Stepwise mutation of a minibinder against a DUF7574 domain-containing protein

The target was a DUF7574 domain-containing protein, represented by this sequence: MAAFTKYDHSTGSYKAVPGTEDFIEVDVADTGGYSWSAFGVYFSPSARRYFWLSDSGCSCYSYGEYVASIEDFENGSREDALRAAKAEVTVPTKEDRWGDYFTQDQRDRILAAIRNFDEAAAAKEATK

The starting minibinder had this sequence: SVEEIFRKYFPGYDPEEAAREFYEYLRYYRSLGLSRDAAISMAARAFRDYAPSSRDVRRAAAALRRLLR

Folding the sequences together gives this model.
């Protein structure tokens, strides 16, 4: 299955969102739960760019539900993706006890994943 | 400001009215137990018919999350 897919009602199957067929997942931070937040980062070997999507909601709305194409993603360099992850994958200190929040481990993991992502290895694997 | 974010991303709606309604939606979702970020995102999504695209709604939500955090 491609790294980013949605259910396609016209074909009854999961399909890659248009333009994202070559996406390789770098990491996805997802709080889960009823009151969720998620931040996914992907790399496109053909574009040689990172793409990411930050969203939050309740269980009545799925991560990526309204994404129609690659144009719905933010994109940029590794540094841009890192900056975005730092801004969006935040860990609350103690002020809000309701809902689900990212953990420090999730934040550390996704920042390390972006920082250390091996673009050459990913491109080689994608051509298999 | 909240009004400036609504003016930028929801051109089909009066930004002063949107800001007032946004806070009402925000209060409602918070009362349902949603986290601050999820409640902000859901409140912004209530205005999606007035945004040019779903990306604009998500960008507005991100800006609102940063402003109100």
């Amino acid at each position: 299955m491609a790294a980013f897919t949605k259910y396609d009602h016209s074909t009854g199957s999961y399909k890659a969102v248009p333009g994202t067929e070559d996406f390789i997942e770098v990491d996805v931070a997802d709080t889960g739960g009823y009151s969720w937040s998620a931040f996914g980062v992907y790399f496109s070997p053909s574009a040689r760019r990172y793409f990411w999507l930050s969203d939050s909601g309740c269980s009545c709305y799925s991560y990526g539900e309204y994404v129609a194409s690659i144009e719905d993603f933010e994109n940029g360099s590794r540094e841009d993706a890192l900056r975005a992850a730092k801004a969006e994958v935040t860990v609350p200190t103690k002020e809000d006890r309701w809902g689900d929040y990212f953990t420090q481990d999730q934040r550390d993991r996704i920042l390390a994943a972006i920082r250390n992502f091996d673009e050459a290895a990913a491109a080689k694997e994608a051509t298999k | 400001s909240v009004e400036e974010i609504f003016r930028k991303y929801f051109p089909g709606y009066d930004p002063e009215e949107a800001a007032r309604e946004f806070y009402e939606y925000l209060r409602y979702y918070r009362s349902l137990g949603l986290s601050r970020d999820a409640a902000i995102s859901m409140a912004a999504r209530a205005f999606r018919d007035y945004a040019p695209s779903s990306r604009d709604v998500r960008r507005a939500a991100a800006a609102l999350r940063r402003l109100l955090r």

All structures and binding outcomes described here were computed by a predictive model, and none was measured.

The first step made the mutation R55G in helix 4 of the binder, and the predicted effect was negative. R55 had formed a salt bridge with target E74, hydrogen-bonded to the backbone of E71 and rested against D72. Glycine offered no side chain to this acidic patch, and the model could no longer place the binder reliably. The starting design remained the incumbent, the best design so far and the basis for the next step.

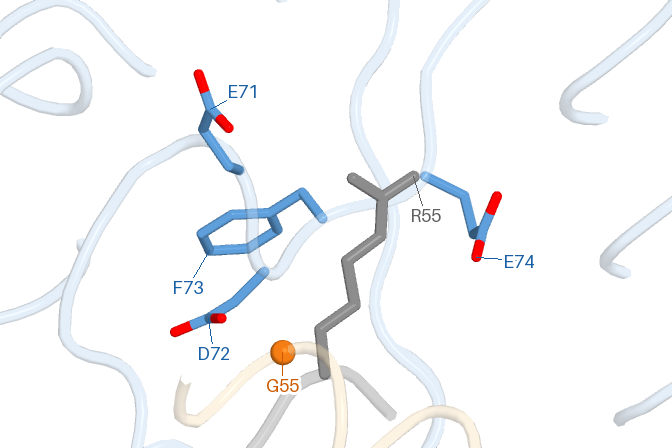
R55G beside target E71, D72, F73 and E74, with the old side chain in gray, the new residue in orange and the target's residues in blue. Only one of the repeated predictions is pictured each time, with dashes for its possible hydrogen bonds; the discussion ignores those that don't recur across predictions.

With R45L in helix 3 and R65A in helix 4, the design was less likely to bind, by the model. R45 had paired with target D55, bonded to the S56 backbone and touched Y61, while R65 had paired with target E88. Neither replacement could form a salt bridge, which may explain why no dependable complex emerged. Both were discarded.

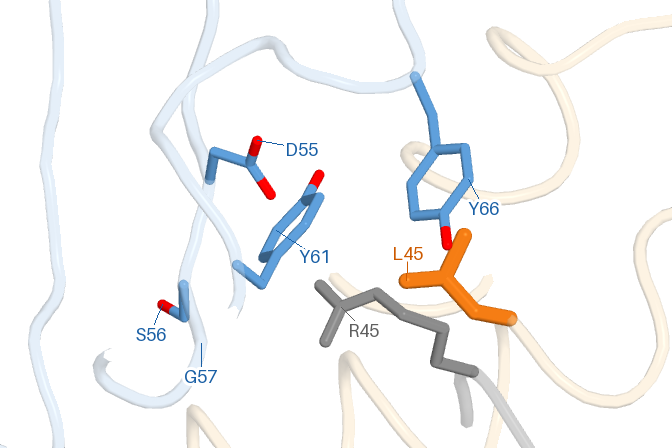
R45L with target D55, S56, G57, Y61 and Y66.

The third step combined two loop mutations, L34F and R69Q, and was inferior by the score. L34 had nestled against target Y34, S35 and C58, and the terminal R69 had hydrogen-bonded to the backbone of target A87. A rigid aromatic ring may have fitted less well than leucine, but the binder's placement was too uncertain to tell.

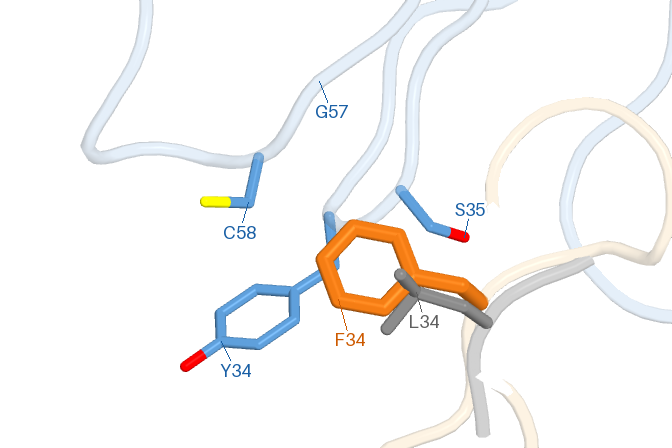
L34F among target Y34, S35, G57 and C58.

S31F in helix 2 and S41V in helix 3 were together predicted to be damaging. S31 had made no lasting contact with the target, whereas S41 had lain against target S56. Both mutations exchanged a small polar group for a larger hydrophobic one, but without a trustworthy bound arrangement the cause remained open.

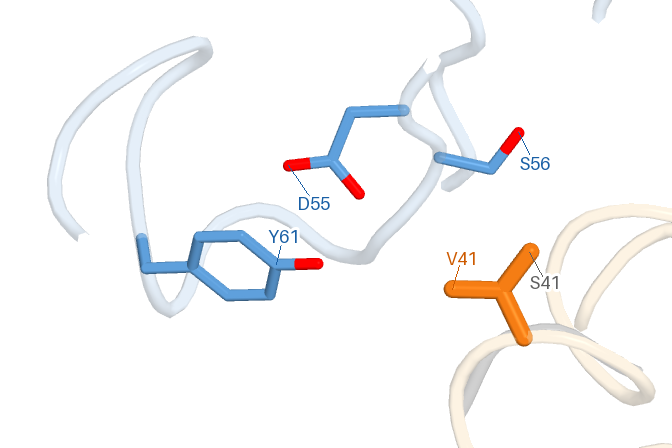
S41V near target D55, S56 and Y61.

The fifth step introduced D37N in helix 3 and R58L in helix 4, and the modelled interface improved. D37 had only grazed the target, but N37 hydrogen-bonded to target D100, plausibly because a neutral amide can approach a carboxylate that would repel aspartate. L58 gave up the arginine's salt bridge with target D72 and packed against Y66 and D72. Binder S35 also gained a bond to D100, and the salt bridge with target D96 passed from binder R30 to R36. Neither mutation could be credited alone, and both entered the new incumbent.

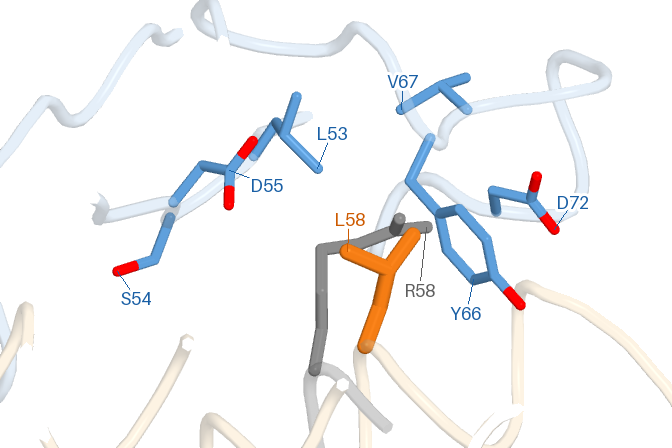
R58L with target L53, S54, D55, Y66, V67 and D72.

When A38V and S41V were made in helix 3 of this incumbent, the modelled interface deteriorated. A38 had touched only target G57, whereas V38 also reached S35 and S56; V41 kept the serine's contact with target S56. However, a hydrogen bond between binder S35 and target S35 disappeared, as did the salt bridge from R36 to target D96. The branched side chains may have pushed their neighbours out of position.

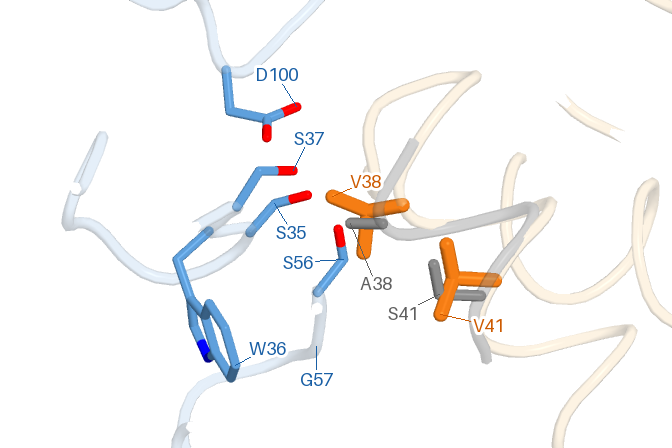
A38V and S41V facing target S35, W36, S37, S56, G57 and D100.

R30E in helix 2, paired with L58M in helix 4, had a strongly negative predicted effect. R30 had leaned on target W98, and L58 on target Y66 and D72. The model found no convincing way to dock the variant. A new negative charge near the target's acidic loop around W98 was one possible cause, although the methionine could also have contributed.

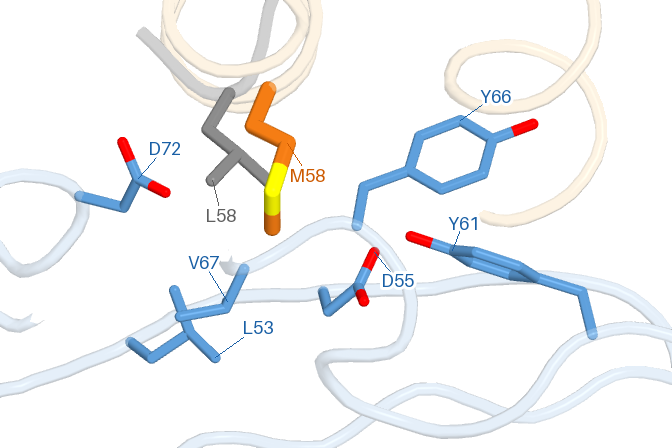
L58M with target L53, D55, Y61, Y66, V67 and D72.

The eighth step, R30I with V57E in helix 4, was inferior to the incumbent by the score. R30 had contacted target W98 and V57 target Y66, but neither replacement held a steady contact. Binder N37 also lost its bond to target D100, and R45 its bonds to target D55 and S56. Isoleucine was perhaps too short to reach the tryptophan, and glutamate too polar to replace valine against the tyrosine.

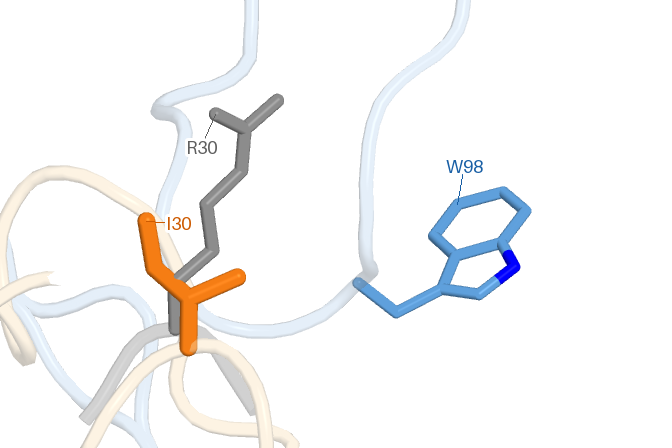
R30I beside target W98.

R36M in helix 3 and R55E in helix 4 left the design less likely to bind, by the model. M36 still lay against target W98 but lacked the arginine's backbone bond to it and the salt bridge with D96. E55 retained a backbone hydrogen bond to target D72 while bringing its own negative charge close to E71 and D72. Lost attraction and added repulsion probably both mattered.

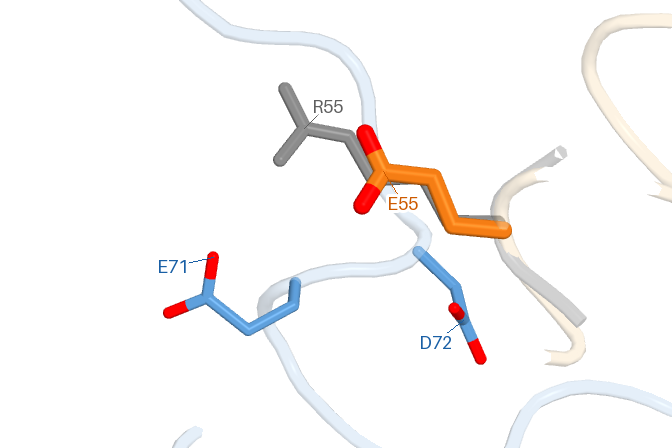
R55E next to target E71 and D72.

Next came A38I and S41T in helix 3, which were predicted to be severely damaging. The original small residues had sat against target G57 and S56, respectively, and their replacements yielded no reliable complex. As with the valines tried here, the result suggested that this face of the helix left little room for branched side chains.

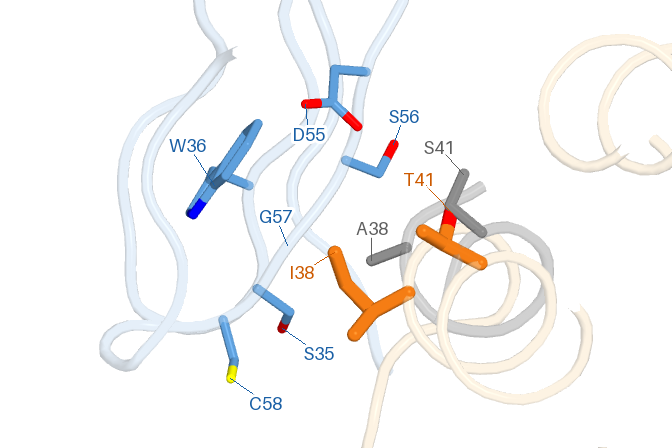
A38I and S41T with target S35, W36, D55, S56, G57 and C58.

The predicted effect of V57A and R65Q, both in helix 4, was negative. Alanine lost the valine's contact with target Y66. R65, which in the incumbent hydrogen-bonded to the backbone and side chain of target S54, gave way to a glutamine that merely brushed S56. Both replacements appeared to lack the necessary reach, and a new bond from binder S41 to the target S56 backbone did not compensate.

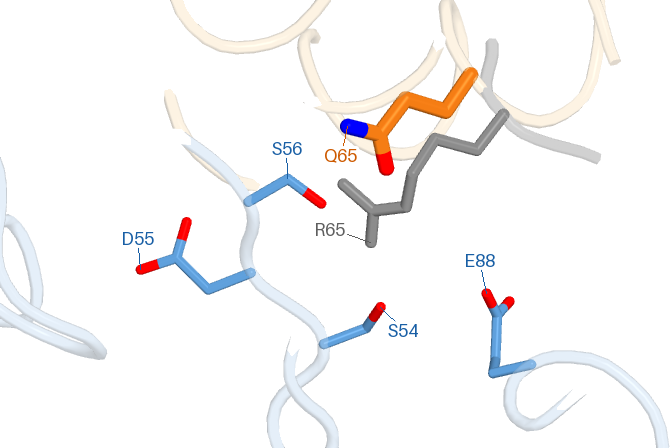
R65Q near target S54, D55, S56 and E88.

In the twelfth step, A38T in helix 3 and R59K in helix 4 made the design much less likely to bind, by the model. A38 had adjoined target G57, while R59 had bonded to the backbones of target D72 and F73 and touched E74. The variant could not be positioned with confidence. Threonine again put a branch at position 38, and lysine kept the charge but offered less scope for hydrogen bonding, so either could have been responsible.

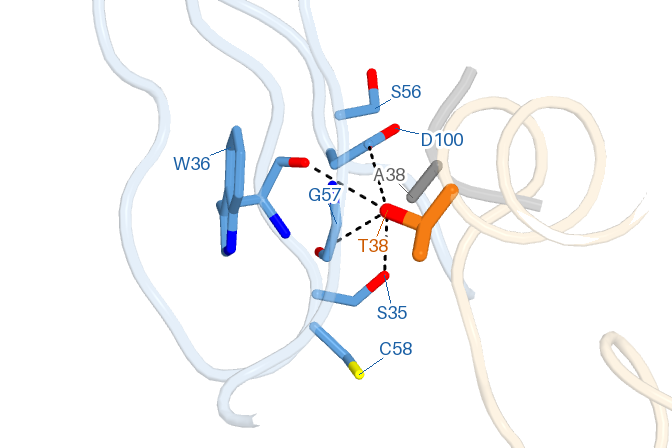
A38T among target S35, W36, S56, G57, C58 and D100.

A46E in helix 3 was then combined with R55G in helix 4, and the design was far superior by the score. Position 46 made no steady target contact before or after. R55 had bonded to and rested on target D72, whereas G55 only skimmed Y66, A68 and D72. Binder M42 gained contact with target Y61, and R45 traded its bonds to target D55, S56 and Y61 for a hydrogen bond and packing with Y66.

These contacts did not readily explain so large a gain. R55G alone had been unfavourable in the starting design, where R55 still held a salt bridge with target E74, so the difference may have lain in the altered background, in A46E or in both. The pair was carried forward in the new incumbent.

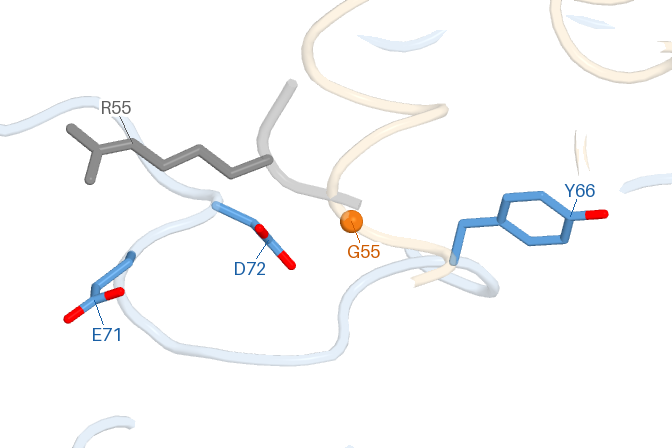
R55G with target Y66, E71 and D72.

The single mutation M42N in helix 3 was predicted to be advantageous. Methionine had packed against target G57, C58 and Y61. Asparagine kept the contacts with C58 and Y61 and added a hydrogen bond to the C58 backbone, suggesting that a compact amide suited this accessible stretch of main chain. Binder R45 also regained its bonds to target D55 and S56 while releasing its hydrogen bond to Y66. This design became the incumbent.

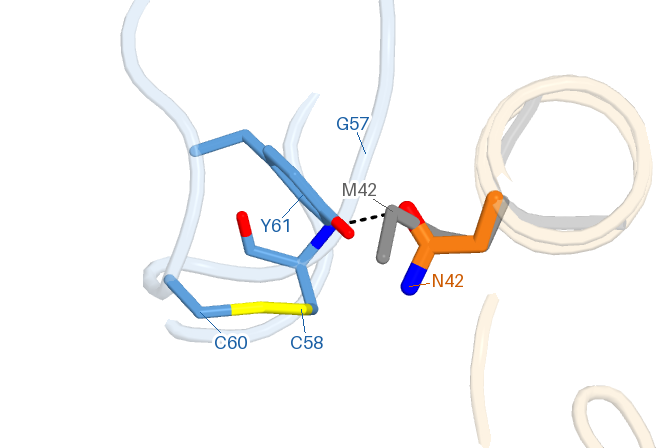
M42N beside target G57, C58, C60 and Y61.

S54P and L58R, both in helix 4, had a strongly negative predicted effect. Binder S54 had touched target Y66 and hydrogen-bonded to its backbone, and L58 had covered target Y66 and V67. No credible binding geometry remained. Proline cannot donate a hydrogen bond and arginine returned a charge to a largely hydrophobic contact, so both may have disturbed the fit around Y66.

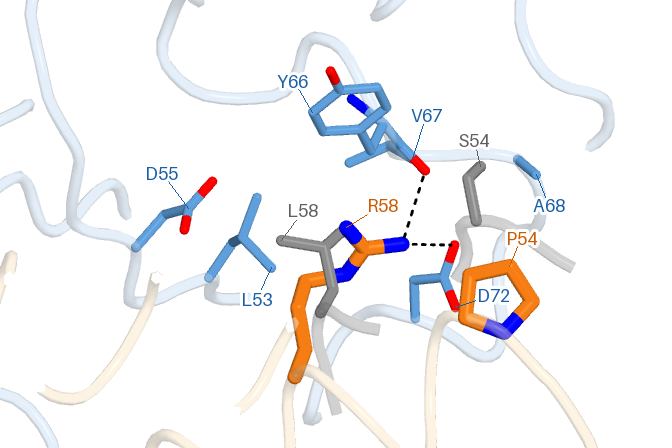
L58R and S54P with target L53, D55, Y66, V67, A68 and D72.

When S54P was paired instead with N42I in helix 3, the modelled interface deteriorated sharply. I42 lay against target G57 and C58, and P54 against target Y66, but the hydrogen bonds to the C58 and Y66 backbones were gone. Binder L34 also lost contact with target S35 and C58. Packing alone seemed a poor substitute for these bonds, though the two mutations were not separated.

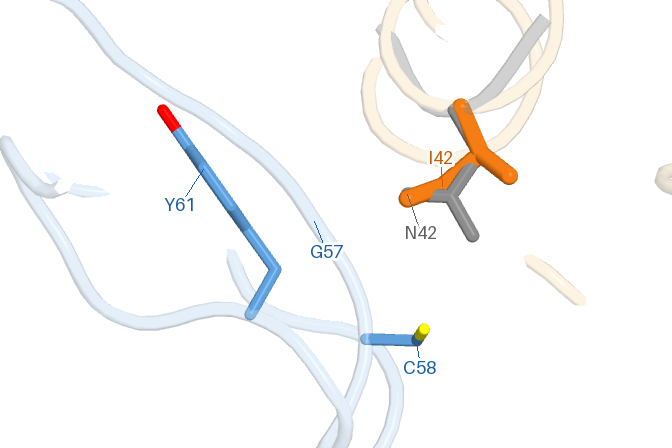
N42I near target G57, C58 and Y61.

The design carrying R36N in helix 3 and R65E in helix 4 was inferior by the score. N36 preserved the backbone bond with target W98 and added further contact there, but forfeited the salt bridge with D96. E65 lost the arginine's bonds to target S54 and scarcely reached S56. Removing these positive charges was probably costly against so acidic a surface.

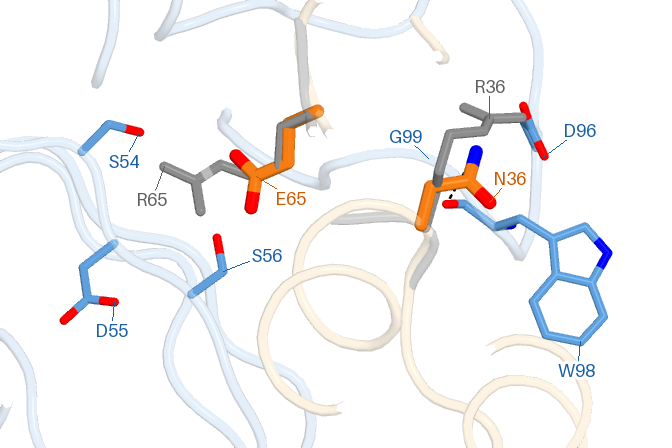
R36N and R65E with target S54, D55, S56, D96, W98 and G99.

R45W, made alone in helix 3, was predicted to be highly damaging. R45 had joined a salt bridge to target D55 with a bond to the S56 backbone and packing against Y61 and Y66. Tryptophan contacted only target C60 and Y61, and the whole binder shifted, taking R30 off target W98 and L34 off target Y34 and C58. The bulky, neutral ring evidently could not reproduce the arginine's mixture of reach, charge and hydrogen bonding.

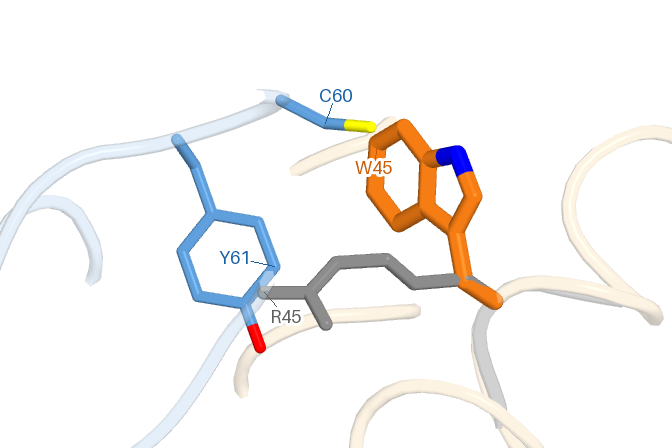
R45W beside target C60 and Y61, with the old binder superimposed on the new pose.

With L34P in the loop before helix 3 and R36L within that helix, the design was less likely to bind, by the model. P34 kept the leucine's contacts with target Y34 and C58 but not with target S35. L36 made only glancing contact with target W98, losing both the backbone bond and the salt bridge with D96. That bridge had also been lost with methionine and asparagine, which suggested a shared cause, although each came with a second mutation.

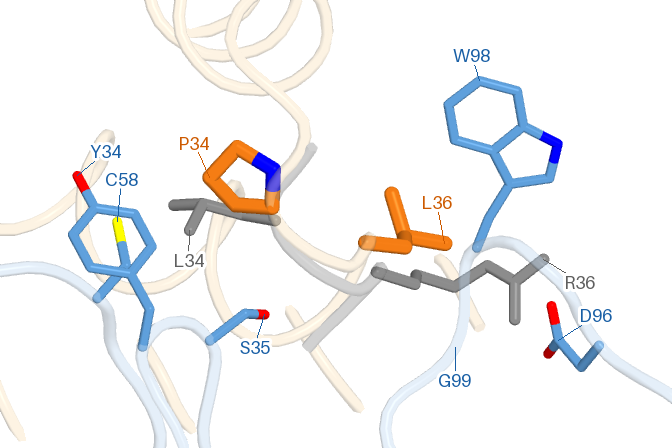
L34P and R36L with target Y34, S35, C58, D96, W98 and G99.

The best design overall was the incumbent from the fourteenth step, carrying D37N, M42N, A46E, R55G and R58L. It was far superior to the starting design by the score, and its interface was predicted with confidence.

Its sequence was: SVEEIFRKYFPGYDPEEAAREFYEYLRYYRSLGLSRNAAISNAAREFRDYAPSSGDVLRAAAALRRLLR

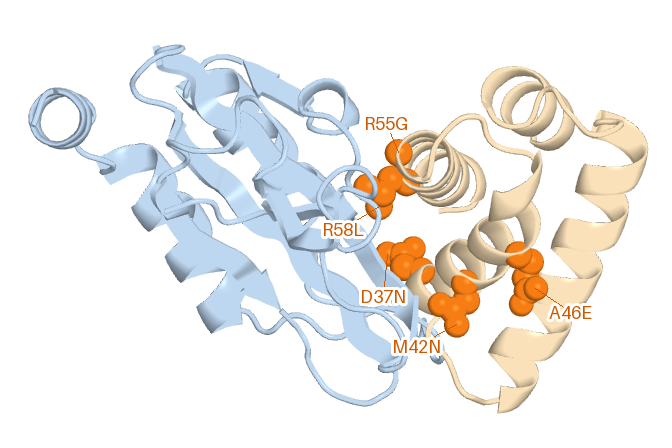
The final complex, with the target in pale blue, the binder in pale orange and the side chains that differ from the start as orange spheres.

Taken together, the predictions favoured a binder that met this acidic, partly aromatic target with well-placed arginines, small residues and neutral amides. The clearest case for arginine was at position 45, spanning target D55, S56, Y61 and Y66. Paired mutations also supported R36 at target D96 and W98, and R65 at target S54, while R59, R66 and R69 formed further salt bridges across target D72, E74 and E88. Asparagine was favoured at position 42, against the target C58 backbone, and, on less direct evidence, at 37, against target D100.

The preferred packing placed L34 against target Y34 and C58, R30 against target W98, and V57 and L58 around target Y66. Binder S54 and G55 hydrogen-bonded to that tyrosine's backbone in the final complex, although glycine was favoured only alongside A46E in an already mutated design. Binder S35 supplied bonds to target S35 and D100, and the small A38 and S41 fitted closely against target G57 and S56. The predictions disfavoured designs with branched side chains at 38 and 41, tryptophan at 45, proline at 34 or 54, or glutamate at 30, 55, 57 or 65, with the caution that all but the tryptophan were tested beside another mutation.